# A two-helix minibinder against cytosine deaminase

The surface this binder covers, on a cytosine deaminase from Microbacteriaceae, is a mix of loops and helices, with many charged side chains and some nonpolar ones. Every structure and binding outcome here is computed, and none is measured.

Target sequence: MSAADADGRVYTTDAEKLSVATAEARRGAGAGGIPIGAALFDSEGRLLGSGHNRRVQDGDASMHAETNAFRNAGRQRSYRDTVMVTTLSPCWYCSGLVRQFGIGRVIVGDDRNFLGGQDWLAEYGVEVTVVNNPELVAMMGAFIESNPELWNEDIGEE

Starting binder: NAELEREQRRLERKGRRIVQQVKQVARIAQEVKDAMDSGDNSEEAQEAIAVDLKVIASQIRKIRPAAEKLARQRREHREARRRHQ

Computed backbone of the complex, before any changes:
Amino acid sequence: MSAADADGRVYTTDAEKLSVATAEARRGAGAGGIPIGAALFDSEGRLLGSGHNRRVQDGDASMHAETNAFRNAGRQRSYRDTVMVTTLSPCWYCSGLVRQFGIGRVIVGDDRNFLGGQDWLAEYGVEVTVVNNPELVAMMGAFIESNPELWNEDIGEE
Amino acid sequence: NAELEREQRRLERKGRRIVQQVKQVARIAQEVKDAMDSGDNSEEAQEAIAVDLKVIASQIRKIRPAAEKLARQRREHREARRRHQ
């Protein structure tokens, strides 16, 4: 599980920021989990925290990539100028986390395989950037095809 | 009577989920059309279209049996309500 970058590296492009979440998604998949990663950046492009879905690894249905990244960012006095990056469109409760703490921007790697609360976020003034990186879309699509029961479990479906 | 009302609400929720899935397919299909109309013939653009088409196919494979099951469950529910009268 990745902590904030101690070297103070600045991630200047959306692609650079998405690469951190992508690495988390791959790390989670390599550990037998759902391939969803996320990262939180400050207004200057410094990594505050990153993480991946932990449903399988920790047996914790509430630990989505976004909540894990948020937890790993540690306590901040304000999240209003931060950017949440996620490899998959955020579900309803992760969208609620974005709204609750006033996270100003979300970068989404894949809104094809799942569309959660991103339209609701945009409606209420959150800047939503959708990249739809083909490798991320393909990776998540392959996972869903191979693991339909696990995926349905994570999205509250039967 | 309370069980019939709970079942009615459950079936309504399933119907709304299917509608959302159809809307998702329609949205992706529109974006594929826009990409094809854009004139961007790069390998990256072509791969993105191919991946989107695979996602559409996968979602339709899930939607069809879910819709058929819901139709059957609605018929069974209507019959149960008639017998309750």

The binder has 85 residues, so any residue numbered above 100 belongs to the target. Each mutant is built on the running best and compared with it, beginning with the starting design.

## The contact with Glu145

Q: Does methionine in place of Arg61 leave binding unchanged?

A: Yes, predicted binding is about the same. Arg61, on the binder's second helix, forms a salt bridge with target Glu145, while uncharged methionine finds no lasting partner. The bridge appears dispensable here, though Arg61 stays.

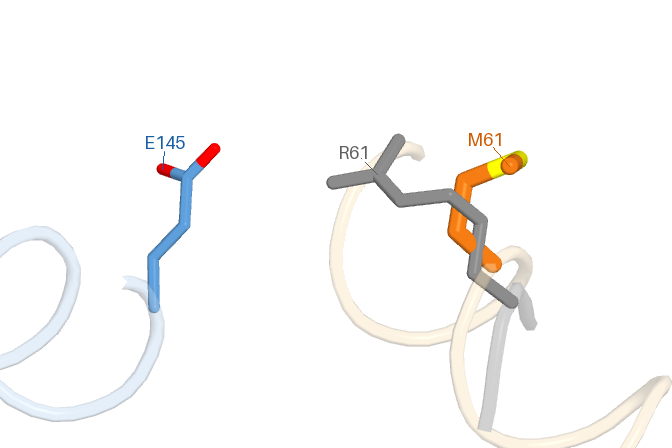
Methionine (orange) in place of Arg61 (gray), with target Glu145 (blue). These views use one predicted model apiece and draw its polar contacts as dashes; the text goes by what most predictions agree on, which may be fewer bonds.

## Around the Arg112 loop

Q: With asparagine in place of Gln24, lysine in place of Arg27 and glutamate in place of Asp52, which way does binding move?

A: Downward, in the prediction. Gln24 and Arg27, on the first helix, hydrogen-bond to this target loop's backbone, while Asp52, on the second, pairs with Arg112. The mutations preserve charge but alter reach, and the binder can no longer be placed reliably. No single mutation can be blamed.

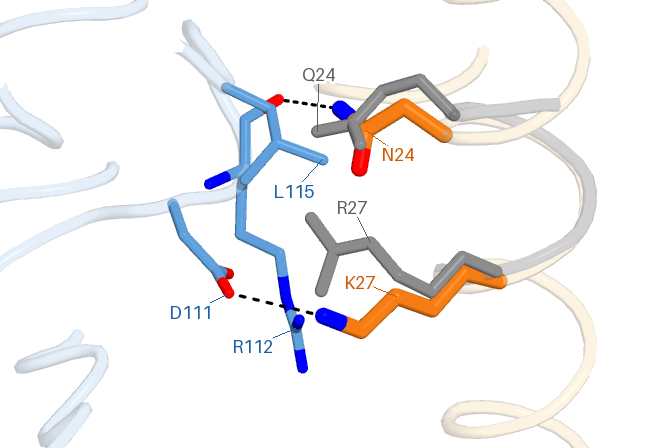
Lysine in place of Arg27 and asparagine in place of Gln24, with target Asp111, Arg112 and Leu115.

Q: What does methionine in place of Ile28 do to binding?

A: It weakens predicted binding. Ile28, on the first helix, rests against target Arg112, and the mutant has no dependable bound arrangement. Branched isoleucine may support the arginine's hydrocarbon stem better than flexible methionine.

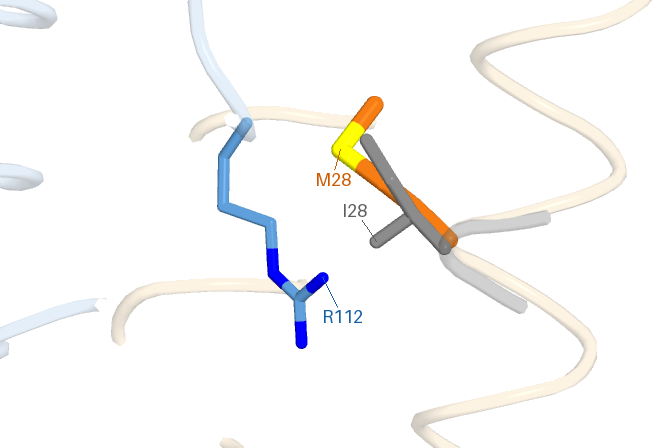
Methionine in place of Ile28, with target Arg112.

Q: Does serine in place of Val55 leave binding unchanged?

A: No, computed binding goes down. Val55 presses against target Arg112 from the second helix. Small, polar serine probably offers too little nonpolar surface, although its contacts are uncertain.

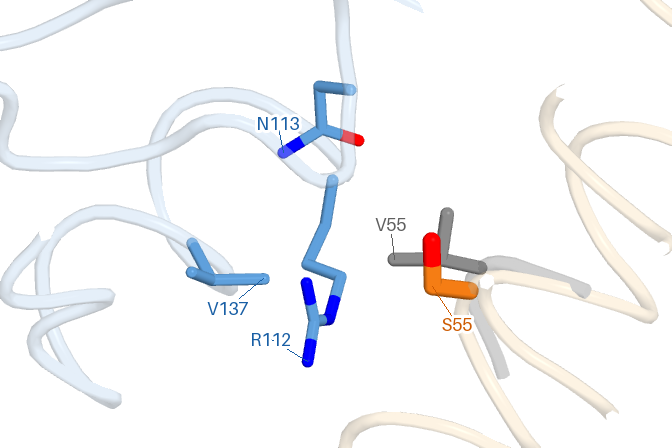
Serine in place of Val55, with target Arg112, Asn113 and Val137.

Q: Which way does binding move with proline in place of Val55?

A: Modelled binding deteriorates. Valine's contact with Arg112 gives way to a poorly defined complex. Proline is nonpolar but cannot donate a backbone hydrogen bond, so it may distort the helix here.

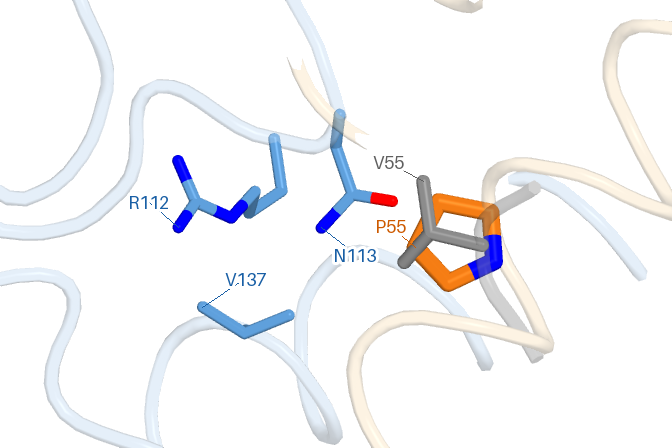
Proline in place of Val55, with target Arg112, Asn113 and Val137.

Q: What does alanine in place of Arg27 do to binding?

A: It is predicted to weaken it. Arg27 holds target Asp111 by a salt bridge and a backbone hydrogen bond, and lies against Leu115. With alanine the binder's placement is unclear, suggesting that those contacts outweigh any repulsion from nearby Arg112.

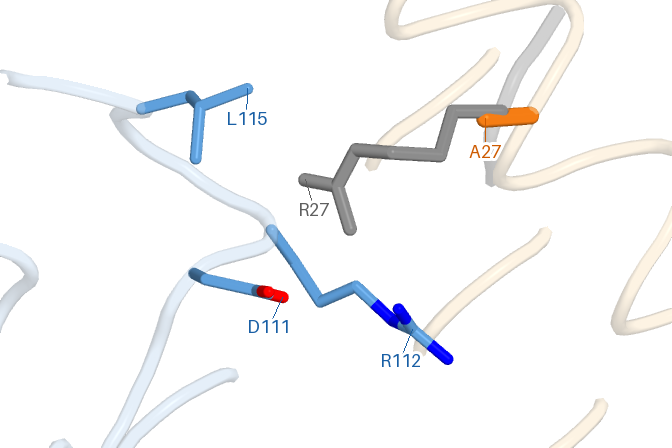
Alanine in place of Arg27, with target Asp111, Arg112 and Leu115.

Q: Is binding unchanged with proline in place of Ile28?

A: No, predicted binding falls, and no convincing complex emerges. As with methionine, losing isoleucine's fit against Arg112 is a plausible cause, and proline may also bend the helix.

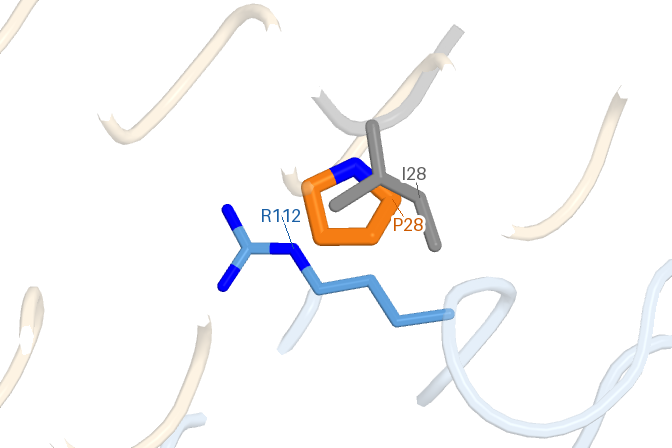
Proline in place of Ile28, with target Arg112.

Q: In which direction does binding move with asparagine in place of Gln24 alone?

A: Upward: predicted binding improves, and Asn24 enters the running best. Glutamine hydrogen-bonds to the backbones of Asp111 and Arg112, asparagine only to that of Arg112. The shorter amide may fit more comfortably, but the contacts do not explain the gain. The earlier triple mutant presumably suffers from Lys27, Glu52 or the combination.

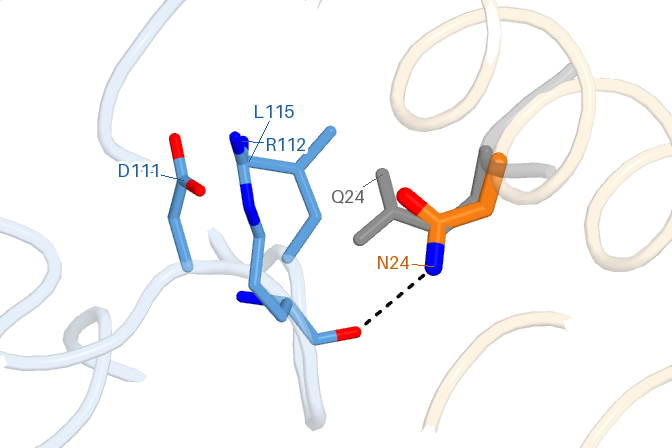
Asparagine in place of Gln24, with target Asp111, Arg112 and Leu115.

## The Trp151 patch and the acidic tail

Q: What do tryptophan in place of Lys62, lysine in place of Ala66 and arginine in place of Lys69 do to binding?

A: They strengthen predicted binding, and all three second-helix mutations carry forward. Lys62 only grazes target Ile144 and Glu145, whereas tryptophan's broad ring meets nonpolar Ile144, Pro148, Trp151 and Ile155 and hydrogen-bonds to Asn152. At two previously idle positions, Lys66 forms a salt bridge with Glu157 and Arg69 hydrogen-bonds to the Glu158 backbone.

Elsewhere, binder Gln21 gains a hydrogen bond to Glu157, Gln59 shifts from Arg112 to Asn113, and Ser58 releases Glu145. The credit belongs to the three mutations together.

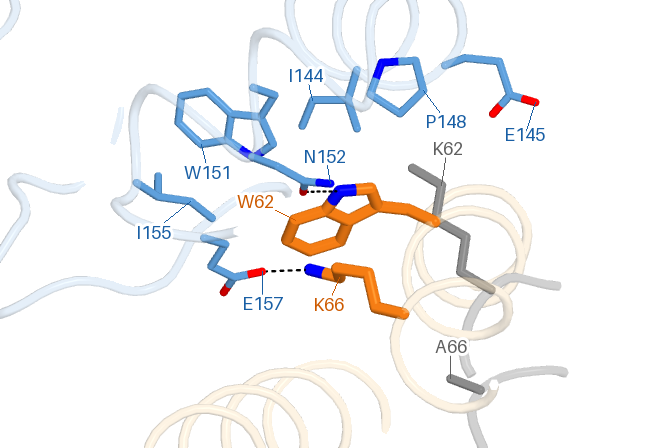
Tryptophan in place of Lys62 and lysine in place of Ala66, with target residues including Ile144, Trp151, Asn152 and Glu157.

Q: Does lysine in place of Gln21 leave binding unchanged?

A: No, computed binding drops. The hydrogen bond to Glu157 disappears, and lysine merely brushes Asn113 instead of pairing with the acid. Packing shifts too, with Arg27 leaving Leu115 and Trp62 trading Ile144 for Glu157, so the cost may extend beyond one bond.

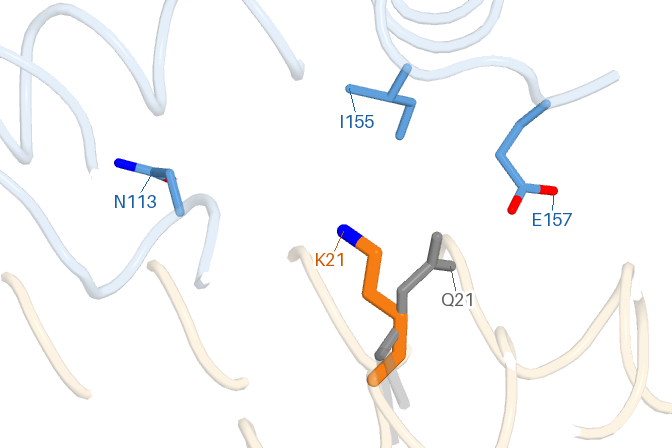
Lysine in place of Gln21, with target Asn113, Ile155 and Glu157.

## Across the face, from Val137 to Glu158

Q: Which way does binding go with leucine in place of Ile28, phenylalanine in place of Val51 and threonine in place of Val55?

A: Sharply downward, in the prediction. Ile28 and Val55 flank target Arg112, and Val51 sits against Val137. Altered shape, bulk or polarity could each spoil that fit, but the modelled complex is too uncertain to say which.

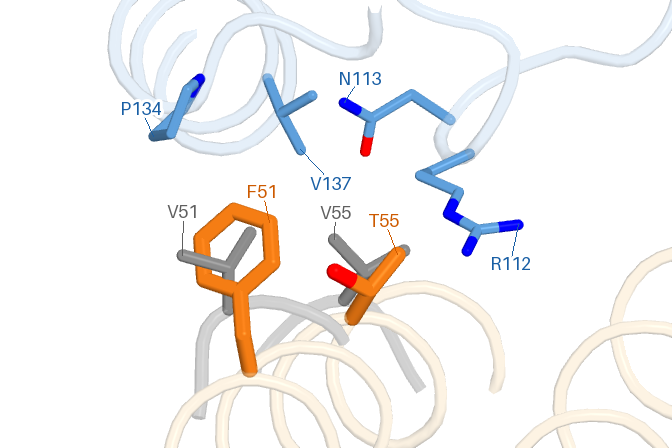
Threonine in place of Val55 and phenylalanine in place of Val51, with target Arg112, Asn113, Pro134 and Val137.

Q: What do leucine in place of Gln21, tyrosine in place of Trp62 and methionine in place of Arg69 do to binding?

A: Nothing notable; predicted binding holds steady and the running best stands. Tyrosine keeps tryptophan's partners except Ile155, while Leu21 and Met69 give up the hydrogen bonds to Glu157 and Glu158. Another aromatic ring apparently serves, and those bonds seem optional in this combination.

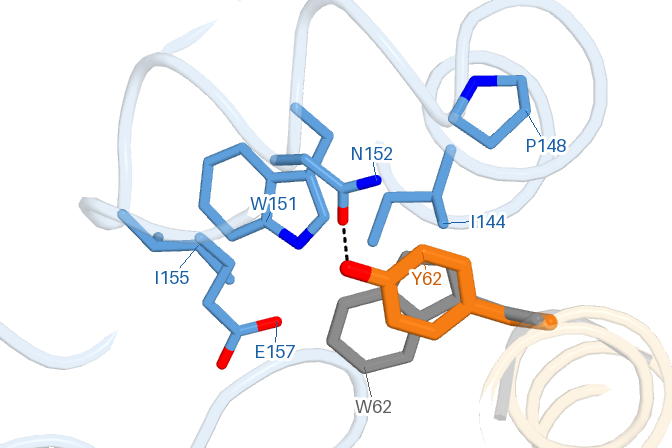
Tyrosine in place of Trp62, with target residues including Ile144, Pro148, Trp151 and Asn152.

Q: Is binding unchanged with glycine in place of Lys14, isoleucine in place of Asn24 and histidine in place of Ser58?

A: No, predicted binding falls steeply, leaving no trustworthy bound structure. Beforehand, Lys14 pairs with target Glu158, Asn24 bonds to the Arg112 backbone, and Ser58 skims Glu145. Isoleucine's side chain cannot hydrogen-bond and glycine tends to loosen helices, but the three effects cannot be separated.

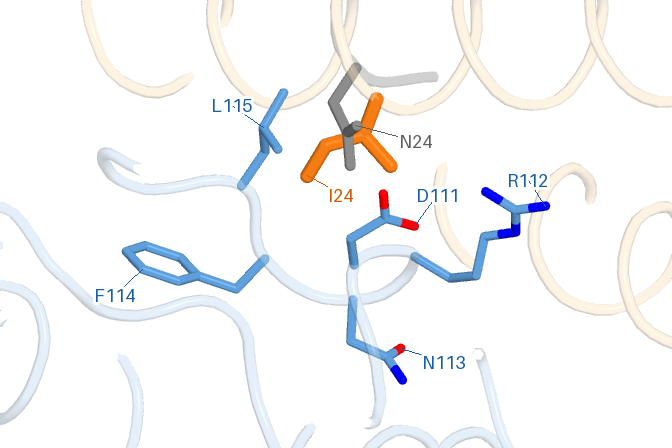
Isoleucine in place of Asn24, with the target loop from Asp111 to Leu115.

## Along the binder's second helix

Q: In which direction does proline in place of Asp52 move binding?

A: Downward: modelled binding deteriorates. Proline touches target Arg112 but cannot replace aspartate's salt bridge. The lost charge, helix strain or both may be responsible.

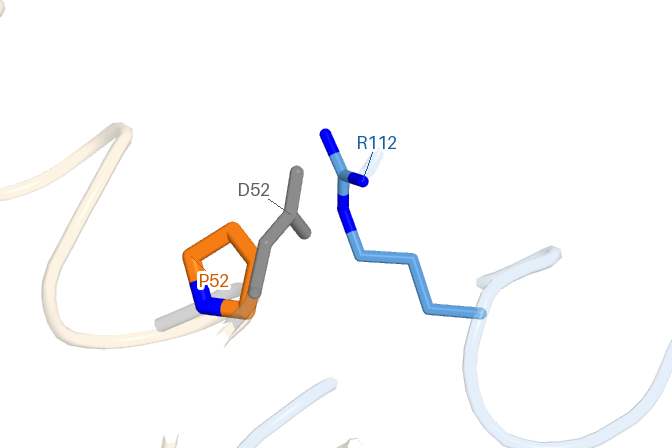
Proline in place of Asp52, with target Arg112.

Q: What does proline in place of Ala57 do to binding?

A: It strengthens predicted binding, and Pro57 joins the running best. Neither residue has a steady contact with the target, but Val51 now also meets Pro134, and Ser58 regains its hydrogen bond to Glu145. Proline may adjust the helix's shape and bring those neighbours closer.

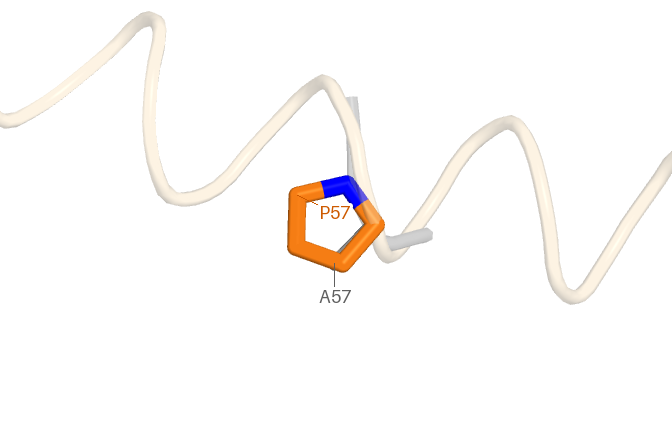
Proline in place of Ala57, with no target residue near enough to draw.

## The glutamates at 145, 157 and 158

Q: Do leucine in place of Lys14, alanine in place of Gln21 and leucine in place of Arg61 leave binding unchanged?

A: No, computed binding goes down. A glancing contact with Glu158, the hydrogen bond to Glu157 and the salt bridge to Glu145 all vanish, although Lys66 gains a bond to the Glu158 backbone. Polar losses tolerated in other mutants may add up here.

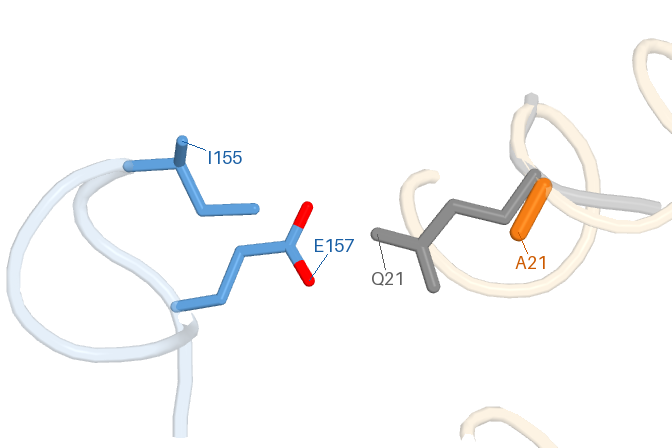
Alanine in place of Gln21, with target Ile155 and Glu157.

Q: Which way does binding move with methionine in place of Ile28, leucine in place of Arg61 and arginine in place of Lys66?

A: Far downward, in the prediction. The original residues lean on Arg112 and pair with Glu145 and Glu157, respectively; the mutant's contacts are unresolved. Met28 is unfavorable alone in the starting design, so it probably contributes.

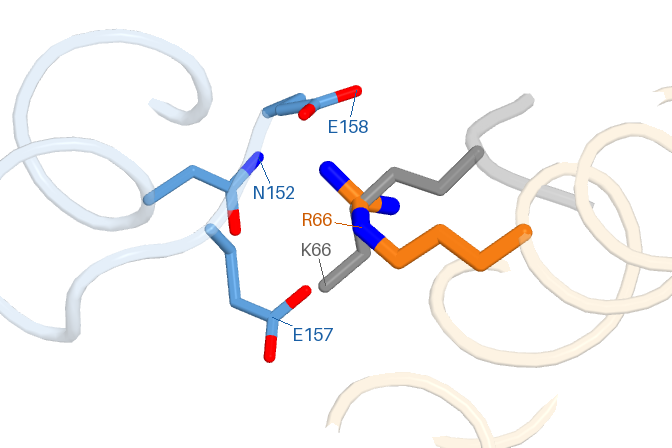
Arginine in place of Lys66, with target Asn152, Glu157 and Glu158.

## The whole interface

The best design overall carries Asn24, Pro57, Trp62, Lys66 and Arg69. It is predicted to bind far better than the start, with a confidently modelled interface.

Final binder: NAELEREQRRLERKGRRIVQQVKNVARIAQEVKDAMDSGDNSEEAQEAIAVDLKVIPSQIRWIRPKAERLARQRREHREARRRHQ

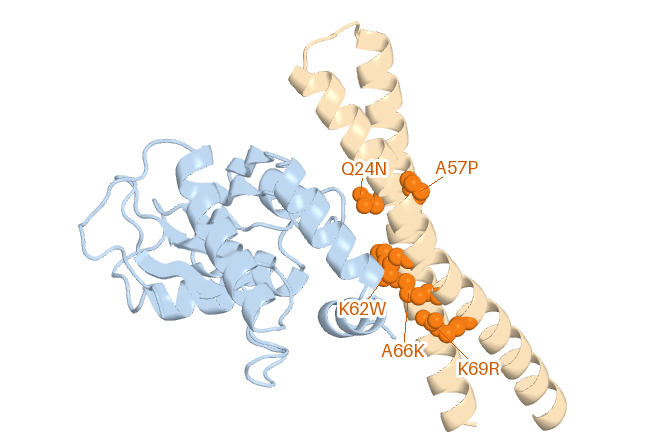
The final complex, with the target pale blue, the binder pale orange and side chains that differ from the start as orange spheres.

The predictions favor a binder that closely surrounds target Arg112: branched nonpolar side chains at 28 and 55, acids at 31 and 52, and a short amide at 24 for the backbone. Arg27 holds neighbouring Asp111, and compact Val51 meets Pro134 and Val137. Glu31's role rests on its modelled salt bridge alone.

They also favor an aromatic ring that can hydrogen-bond at 62, against the Trp151 patch, together with positive or polar side chains at 10, 17, 21, 66 and 69 facing the acidic tail.

They disfavor reshaping the packing around Arg112 or removing several glutamate partners at once. Proline depends on location: it lowers predicted binding at 28, 52 and 55, which face Arg112, and raises it at 57, which makes no lasting target contact.